# Designing a minibinder for ribonuclease P protein

The target is the ribonuclease P protein component from Eubacteriales.

Target sequence: MTKFNSVKKNNDFKIIYKNGKVKANNLLVMYVINKENISLDDKDNIMYPLIKDKNNREKNRIGISASKKVGNSVVRHRVTRLLRECFRLNEKKFKYKADIVVVAKKEIYGKEYKEVLSAFLNLCKRHELI

Starting binder: DEEIDDLVINGQPNVLVKSAETAKKYLDRLRAAGYELKQIRPGYVDVYKDGKLILLFVLESDNEDIAKLIN

In silico complex, binder last:
Amino acid sequence: MTKFNSVKKNNDFKIIYKNGKVKANNLLVMYVINKENISLDDKDNIMYPLIKDKNNREKNRIGISASKKVGNSVVRHRVTRLLRECFRLNEKKFKYKADIVVVAKKEIYGKEYKEVLSAFLNLCKRHELI
Amino acid sequence: DEEIDDLVINGQPNVLVKSAETAKKYLDRLRAAGYELKQIRPGYVDVYKDGKLILLFVLESDNEDIAKLIN
């Protein structure tokens, strides 16, 4: 088993933030690709690598970016864990199969899970994921 | 003026701009300063200096195609 629900390849990560729809609030930026909109017949599509593997095509995946602006390594690790938890508990509600990249803004420093979840769900709603 | 998010994503500098008006203003300033702009798709502009990619400029998705802002 090579993948859980995370975006691991650097190229896939780049495809998502260069080609996805993007929305932001005060804590987070979220890039979303609806994988159901990518044609299996168009192998020259820049987004095709996201769907050519059937397992990746059929699962929601998350990539998380938390730069040094957010805090030290301990803070960034905690932020990453909180966002993974937000995704893990709510991705079953997604109305379409998506690859998402979530970027934490510096304002997330010191926020609790409830606040992070509210910001995450706000963007999921704006992206019509839920 | 308008809110602009300076981001670093997987080592690549990005700028996210929330309005077409602010996007036009900043892209015009970059062009005037000698940067080379290449629209890779609606709302996404690669910014070059001396042939080197230095920045990905991105307009938040609720806005229109900015191709006319750089042509």

Every structure and every change in binding described here is a computational prediction, not a laboratory measurement.

## The binder's strands and loops

The first design makes four changes to the starting binder: L7E, L16V, D46Y and E60D. Binder Leu7 and Leu16 rest on target Val29, Leu16 also meets target Val22, and Asp46 grazes target Lys18. Binder Glu60 lies against target Lys23, hydrogen-bonds to the Ala24 backbone and forms a salt bridge with Arg126. Predicted binding is greatly reduced, and the model cannot place the binder reliably. A charge on a hydrophobic contact and two shortened side chains are all plausible causes.

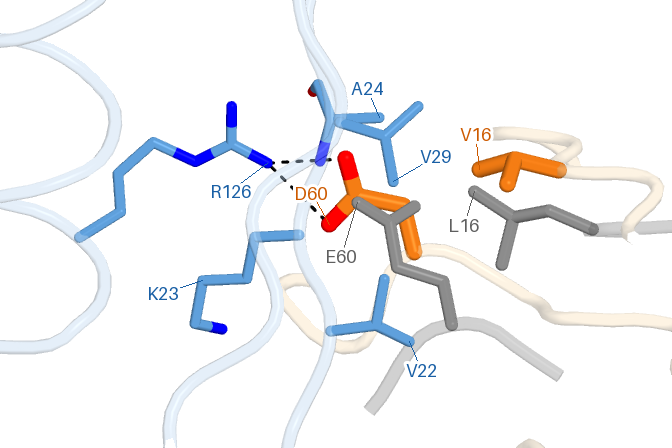
E60D and L16V near target Val22, Val29 and Arg126, with old side chains in gray, new ones in orange and target residues in blue. Here and below, any dashes link polar atoms that lie close in one sampled model; some don't hold up in repeat predictions, and the text doesn't count them.

Again from the starting binder, the next design combines N10L and L53E. In a loop, binder Asn10 hydrogen-bonds to the target's own Asn10 and touches its Phe13, while binder Leu53 has no lasting partner. Predicted affinity is lower. Leu10 lies against both of those target residues and Glu53 gains a salt bridge to target Lys18, so apart from a lost hydrogen bond, the contacts offer little explanation.

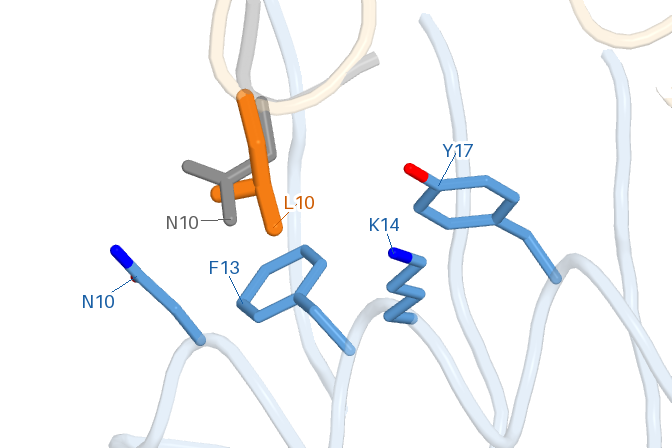
N10L beside target Asn10, Phe13, Lys14 and Tyr17.

## Around the target's Lys18

Y44R comes with E64P. Tyr44, on the binder's fourth strand, leans on target Lys18 and hydrogen-bonds to the Gly20 backbone, while binder Glu64 makes no regular contact. Predicted binding is essentially unchanged, and the starting binder remains the current lead. Arg44 bonds to the backbone of target Tyr17, Lys18 and Gly20, but binder Arg41 loses its own bond to Gly20, so gains and losses may cancel.

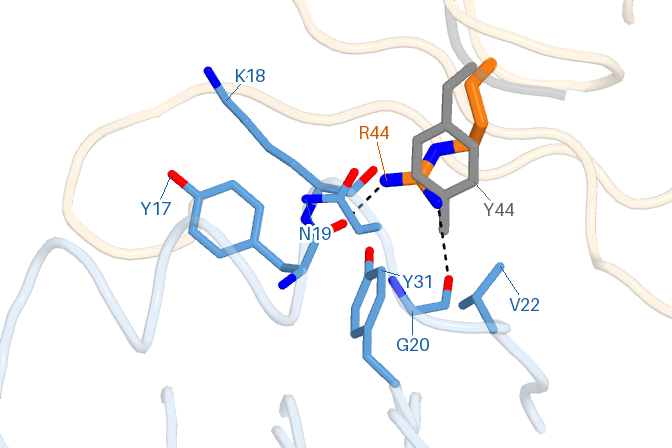
Y44R with target Tyr17, Lys18, Asn19 and Gly20.

Now N10L and Y44R are paired, replacing the asparagine beside target Asn10 and Phe13 and the tyrosine beside target Lys18 and Gly20. Predicted binding is improved, and this becomes the current lead. Leu10 covers target Asn10, Phe13 and Lys14, while Arg44 lies along target Lys18 and bonds to its backbone. Leucine probably suits the aromatic ring, and arginine is a good donor to backbone carbonyls. Neither change produced a gain with its earlier partner, so the credit belongs to the pair.

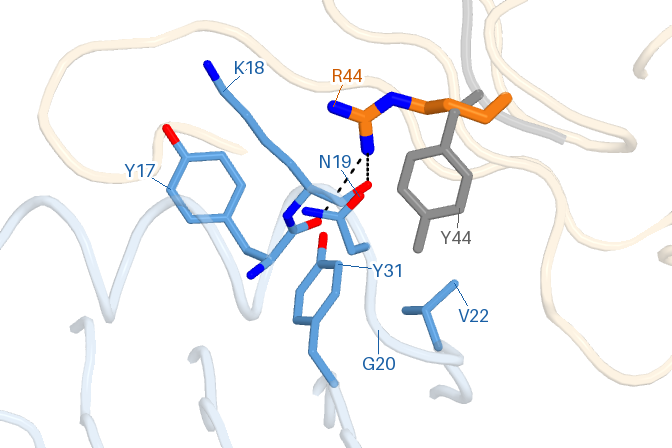
Y44R among target Tyr17, Lys18, Gly20 and Tyr31.

The following design adds R44I and E64D. In the current lead, Arg44 bonds to the backbone of target Lys18, and Glu64 forms a salt bridge with target Lys21. The design underperforms badly in silico. Asp64 keeps the salt bridge and Ile44 still touches Lys18, but an isoleucine side chain cannot donate a hydrogen bond, making that loss the likelier cause.

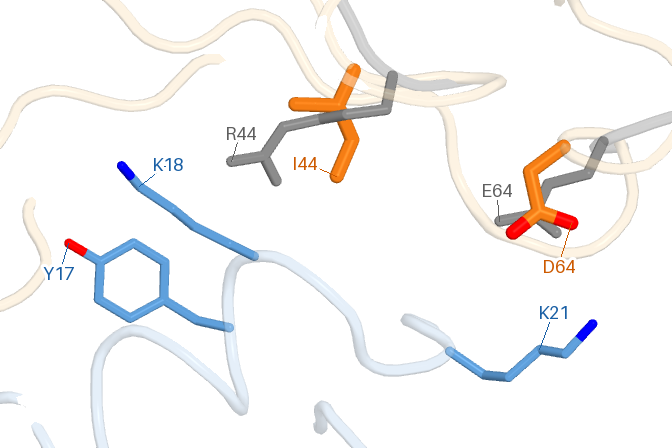
R44I and E64D with target Tyr17, Lys18 and Lys21.

L16M and R44F alter the leucine over target Val22 and Val29 and the arginine on target Lys18. By the model, this design is much less likely to bind, and no dependable arrangement emerges. Phenylalanine lacks the donor group that both tyrosine and arginine offer at position 44, though methionine may also fit the valines poorly.

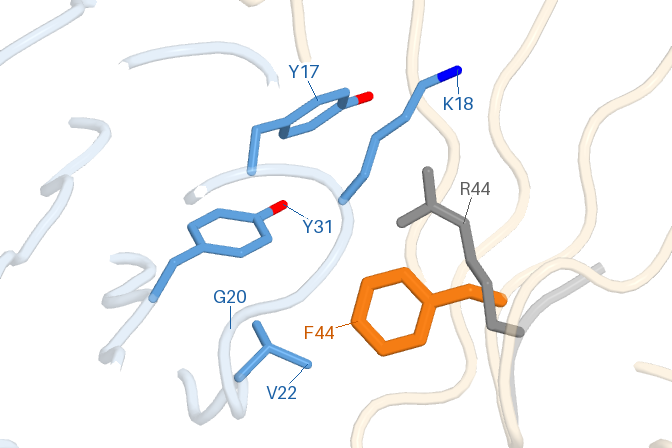
R44F near target Tyr17, Lys18 and Gly20.

Next come D5S, R41G, R44L and L59F. Binder Asp5 pairs with target Lys105 and Arg44 holds target Lys18, while Arg41 skims target Lys18 through Gly20 and Leu59 skims target Val22. Predicted affinity is far lower, with the binder's position left uncertain. Removing a salt bridge and a backbone hydrogen bond together could account for this, and glycine may also destabilize the third strand.

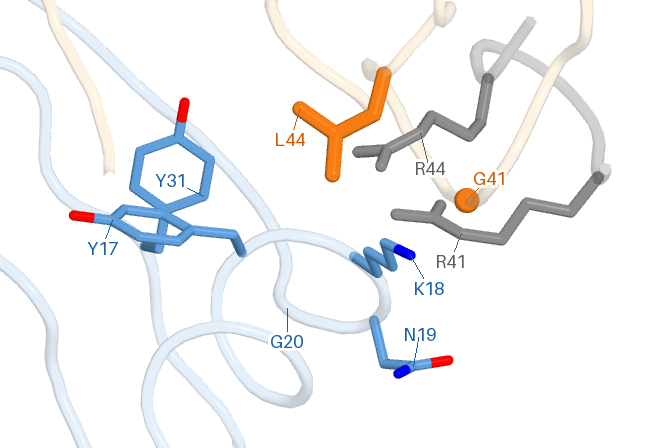
R44L and R41G beside target Lys18, Asn19 and Gly20.

## The target's Lys105, Arg126 and Phe13

D5E lengthens the acid paired with target Lys105, and V58A trims a side chain resting on target Val22. Predicted binding stays about level, so neither is kept. Glu5 preserves the salt bridge but approaches the like charge of target Glu107, and Ala58 hardly reaches Val22. Close packing from position 58 appears dispensable.

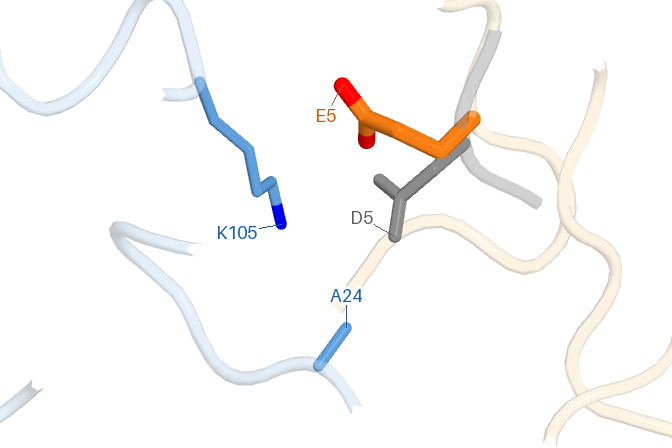
D5E with target Ala24 and Lys105.

Another design joins R44I to E60R. Binder Arg44 bonds to target Lys18, and Glu60 engages target Lys23, Ala24 and Arg126. Together the changes are expected to hurt severely, and the model finds no convincing complex. Besides giving up the hydrogen bond from position 44, the design puts a positive charge where it would probably be repelled by Lys23 and Arg126.

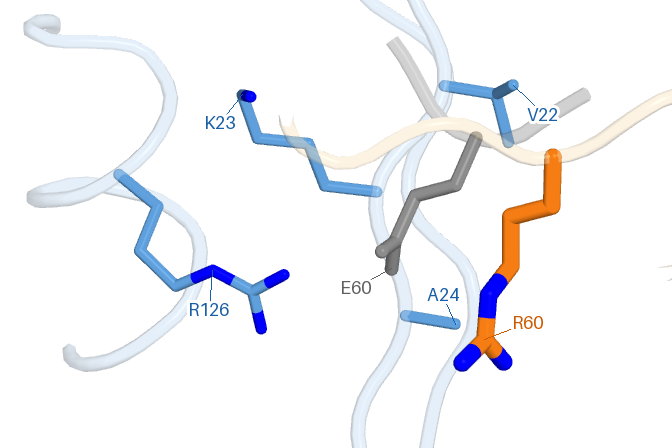
E60R near target Lys23, Ala24 and Arg126.

L10N with R44I replaces the leucine on target Asn10, Phe13 and Lys14, along with the arginine on target Lys18. Predicted binding drops sharply, leaving no trustworthy contacts to inspect. Less nonpolar contact with Phe13 may contribute, but Ile44 also appears in other poor designs, so the cost of restoring asparagine is unclear.

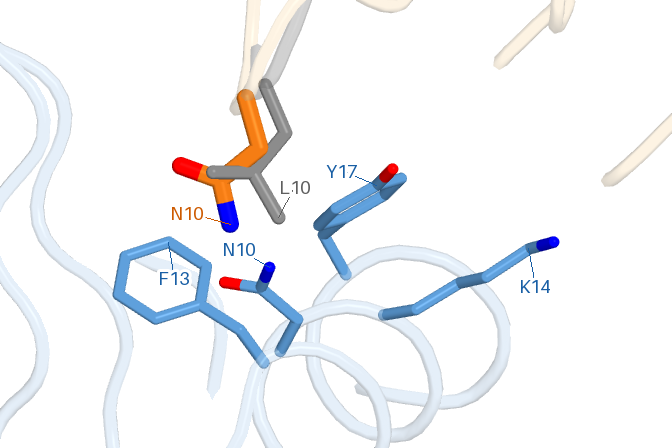
L10N beside target Asn10, Phe13 and Lys14.

D5E returns, this time with Q12M. Binder Asp5 pairs with target Lys105, and Gln12 only brushes target Tyr17. The design underperforms the current lead in silico. Glu5 again keeps the bridge while nearing target Glu107, Met12 remains marginal, and binder Leu10 shifts from target Asn10 to Tyr17. Since D5E was tolerated alongside V58A, repulsion alone is an incomplete explanation, and the shifted loop contact may matter.

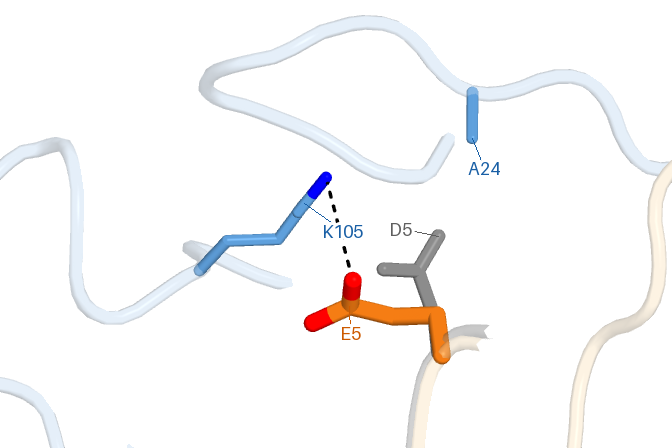
D5E shown against target Lys105 and Ala24.

## The target's Val22 and Tyr17

L59I and S61A both lie near target Val22. Binder Leu59 grazes it, whereas Ser61 sits against target Lys21 and Val22 and bonds to the Val22 backbone through both its own backbone and its hydroxyl. Predicted affinity is much lower, and the binder has no clear placement. Losing the hydroxyl is a plausible cause, although branched isoleucine could also disturb the fifth strand.

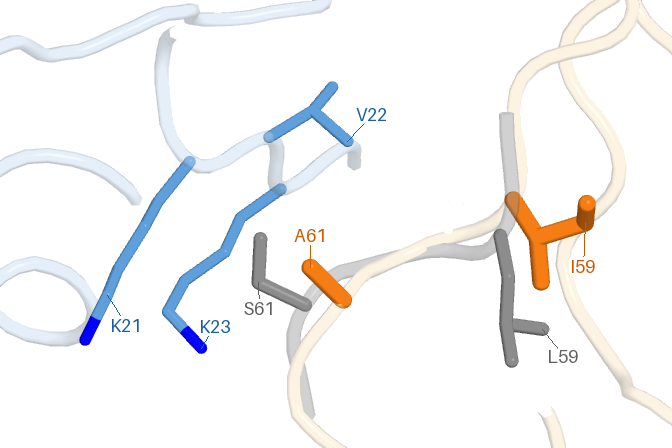
S61A and L59I with target Lys21, Val22 and Lys23.

On the binder's fifth strand, L53E changes a leucine with no stable target partner, and V58S changes the valine against target Val22. Predicted affinity is higher, and both changes join the current lead. Glu53 forms a salt bridge with target Lys18, as binder Asp46 now does too, while Ser58 makes only faint contact with Val22. Acids around the lysine may explain the gain, but L53E was also part of an earlier setback, so context seems to matter.

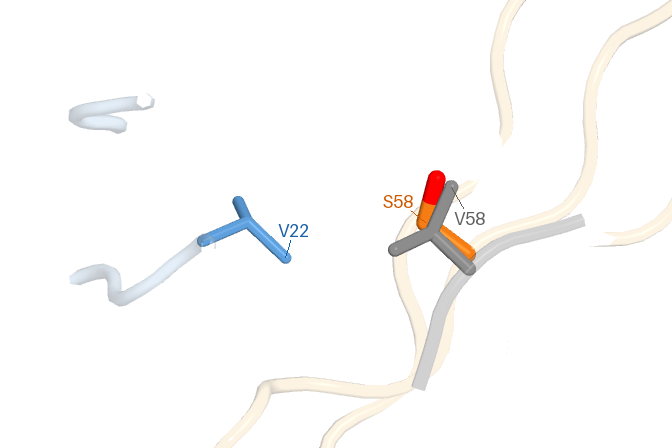
V58S beside target Val22.

The next design carries L7F, I9T, L10I and I40V. Binder Leu7 meets target Val29, Ile9 nestles among target Phe13, Tyr17, Tyr31 and Val103, Leu10 covers target Asn10 and Phe13, and Ile40 skims target Asn19. Predicted binding is strongly reduced. Phe7 adds target Tyr31 and Ile10 meets target Phe13, Lys14 and Tyr17, but Thr9 retains only Tyr17. Backbone hydrogen bonds from binder Asp6 to target Lys69 and binder Val8 to target Ser65 also vanish. The first strand seems to be unseated, perhaps because smaller, polar threonine fills the hydrophobic patch poorly.

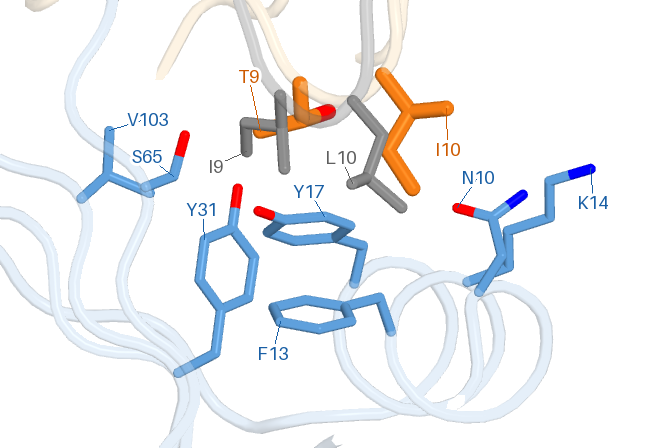
L10I and I9T among target Phe13, Tyr17, Tyr31 and Val103.

R44V and S61D change two residues that bond to the target's backbone, Arg44 now at Tyr17, Lys18 and Gly20, and Ser61 at Val22. The model rates this design far less likely to bind. Val44 loses those bonds and scarcely reaches Lys18. Asp61 still bonds to Val22, but the backbone-to-backbone pairing is gone, as is binder Asp6's bond to target Lys69. A regained bond from binder Arg41 to target Gly20 apparently cannot compensate.

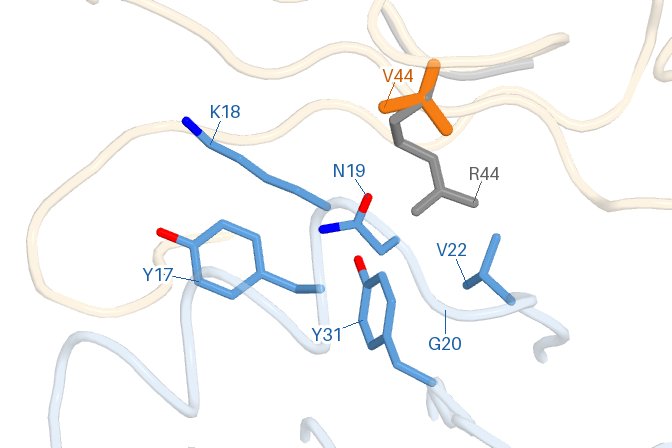
R44V with target Tyr17, Lys18 and Gly20.

## Salt bridges and nonpolar contacts across the site

D5N, L10Y, D46N and E60K are tried together. Binder Asp5, Asp46 and Glu60 pair with target Lys105, Lys18 and Arg126 respectively, and Leu10 rests on target Asn10 and Phe13. Predicted affinity falls steeply, and the model cannot settle on a binding mode. Neutralizing two acids and reversing a third probably spoils the match to this basic surface, which obscures any effect of Tyr10.

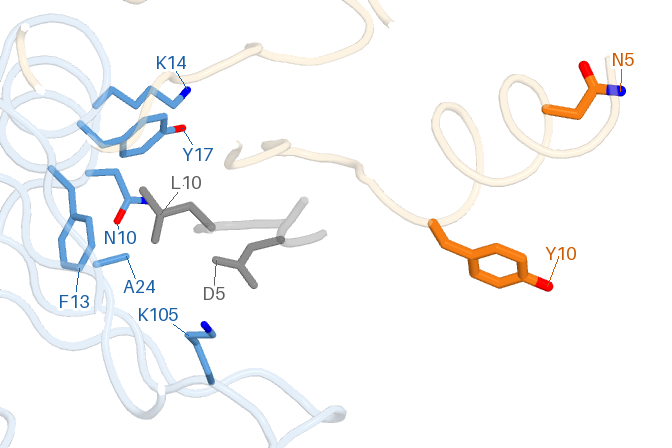
L10Y and D5N, laid onto the earlier design's pose, near target Asn10, Phe13 and Lys105.

Another design introduces E53Y, F57V, I66L and A67S. Of the residues replaced, only Glu53 has a steady partner, through its salt bridge to target Lys18. The design outperforms the current lead in silico and takes its place. Tyr53 merely brushes Lys18, and the other three still make no lasting contact. Binder Val8 gains contact with target Ser67, while Ile9 loses target Phe13. These contacts do not explain the gain, which might come from within the binder's own fold.

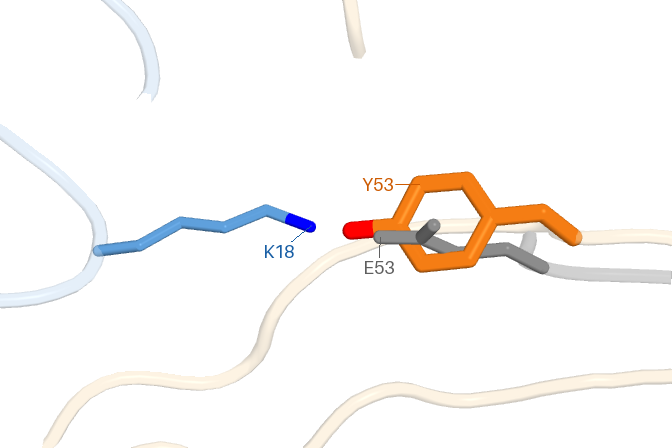
E53Y beside target Lys18.

R41T and E60M replace the arginine that now hydrogen-bonds to target Asn19 and the glutamate engaging target Lys23, Ala24 and Arg126. The pair is expected to hurt binding. Thr41 finds the backbone of target Lys18, but binder Leu56 loses its contact with that residue, and Met60 keeps only its contact with Lys23. The missing salt bridge and hydrogen bond at position 60 are likely contributors.

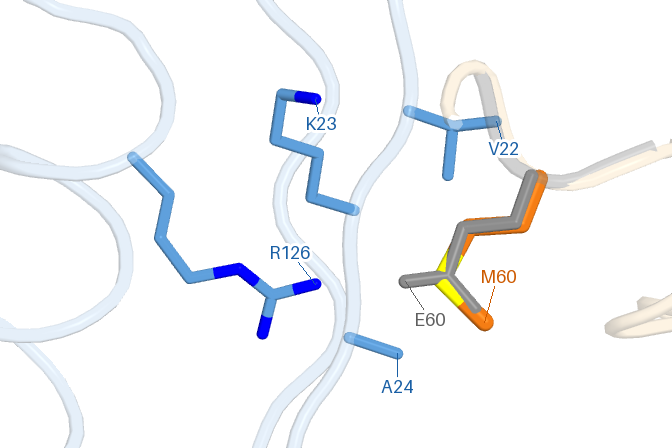
E60M near target Lys23, Ala24 and Arg126.

L7N, L10N, L59Y and L66M replace four binder leucines. Leu7 sits on target Val29, Leu10 on target Asn10 and Phe13, and Leu59 lightly on target Val22, while Leu66 has no regular partner. Predicted binding is greatly reduced, with no credible docking. Polar amides probably serve Val29 and Phe13 poorly, though the four changes cannot be separated.

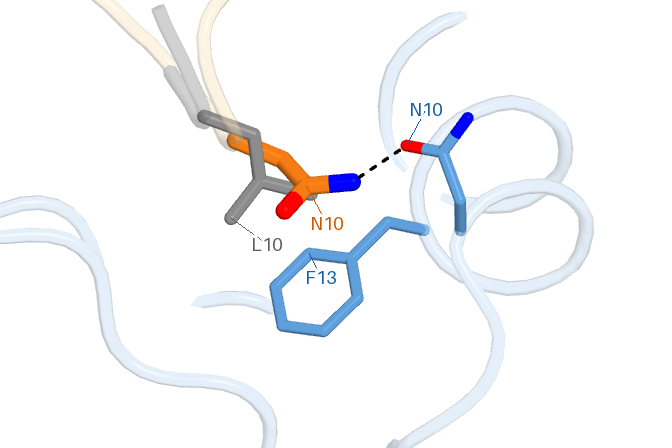
L10N with target Asn10 and Phe13.

## The whole interface

The best design is the one produced by E53Y, F57V, I66L and A67S. Relative to the start it carries N10L, Y44R, L53Y, F57V, V58S, I66L and A67S. Its predicted binding is far better than the starting binder's, and its interface is modelled with confidence.

Final binder: DEEIDDLVILGQPNVLVKSAETAKKYLDRLRAAGYELKQIRPGRVDVYKDGKYILLVSLESDNEDLSKLIN

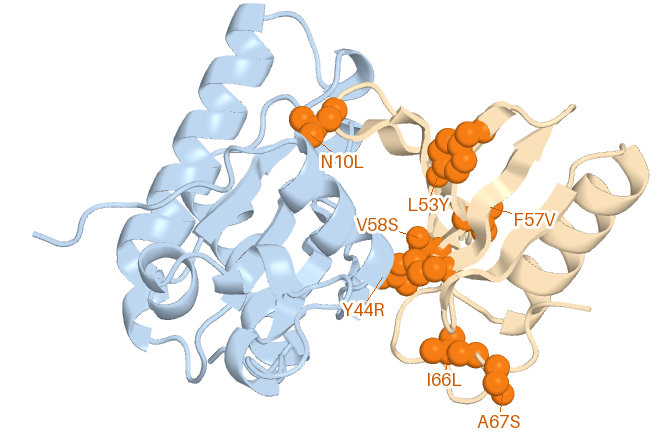
The whole final complex, with the target in pale blue, the binder in pale orange and side chains that differ from the start as orange spheres.

The predictions favor aliphatic side chains on the target's nonpolar surface: binder Leu7 and Leu16 on target Val29, Leu16 also on Val22, Ile9 among target Tyr17, Tyr31 and Val103, Leu10 on target Phe13, and Leu56 on target Tyr17 and Lys18. They also favor hydrogen-bond donors facing the target's backbone, with binder Arg44 reaching Tyr17, Lys18 and Gly20, and binder Ser61 pairing with Val22. Acids complete the fit, with binder Asp5 facing target Lys105, Asp46 facing target Lys18, and Glu60 and Asp62 facing target Lys23 and Arg126. Binder positions 53 and 58 appear more forgiving.

The predictions disfavor designs with a purely hydrophobic residue at binder position 44, polar residues at 7 or 9, a replacement for Ser61, or a shorter, neutral or positive side chain at 60. Because every design changes several residues at once, these preferences are inferences, best supported at positions 44 and 60, where different substitutions point the same way.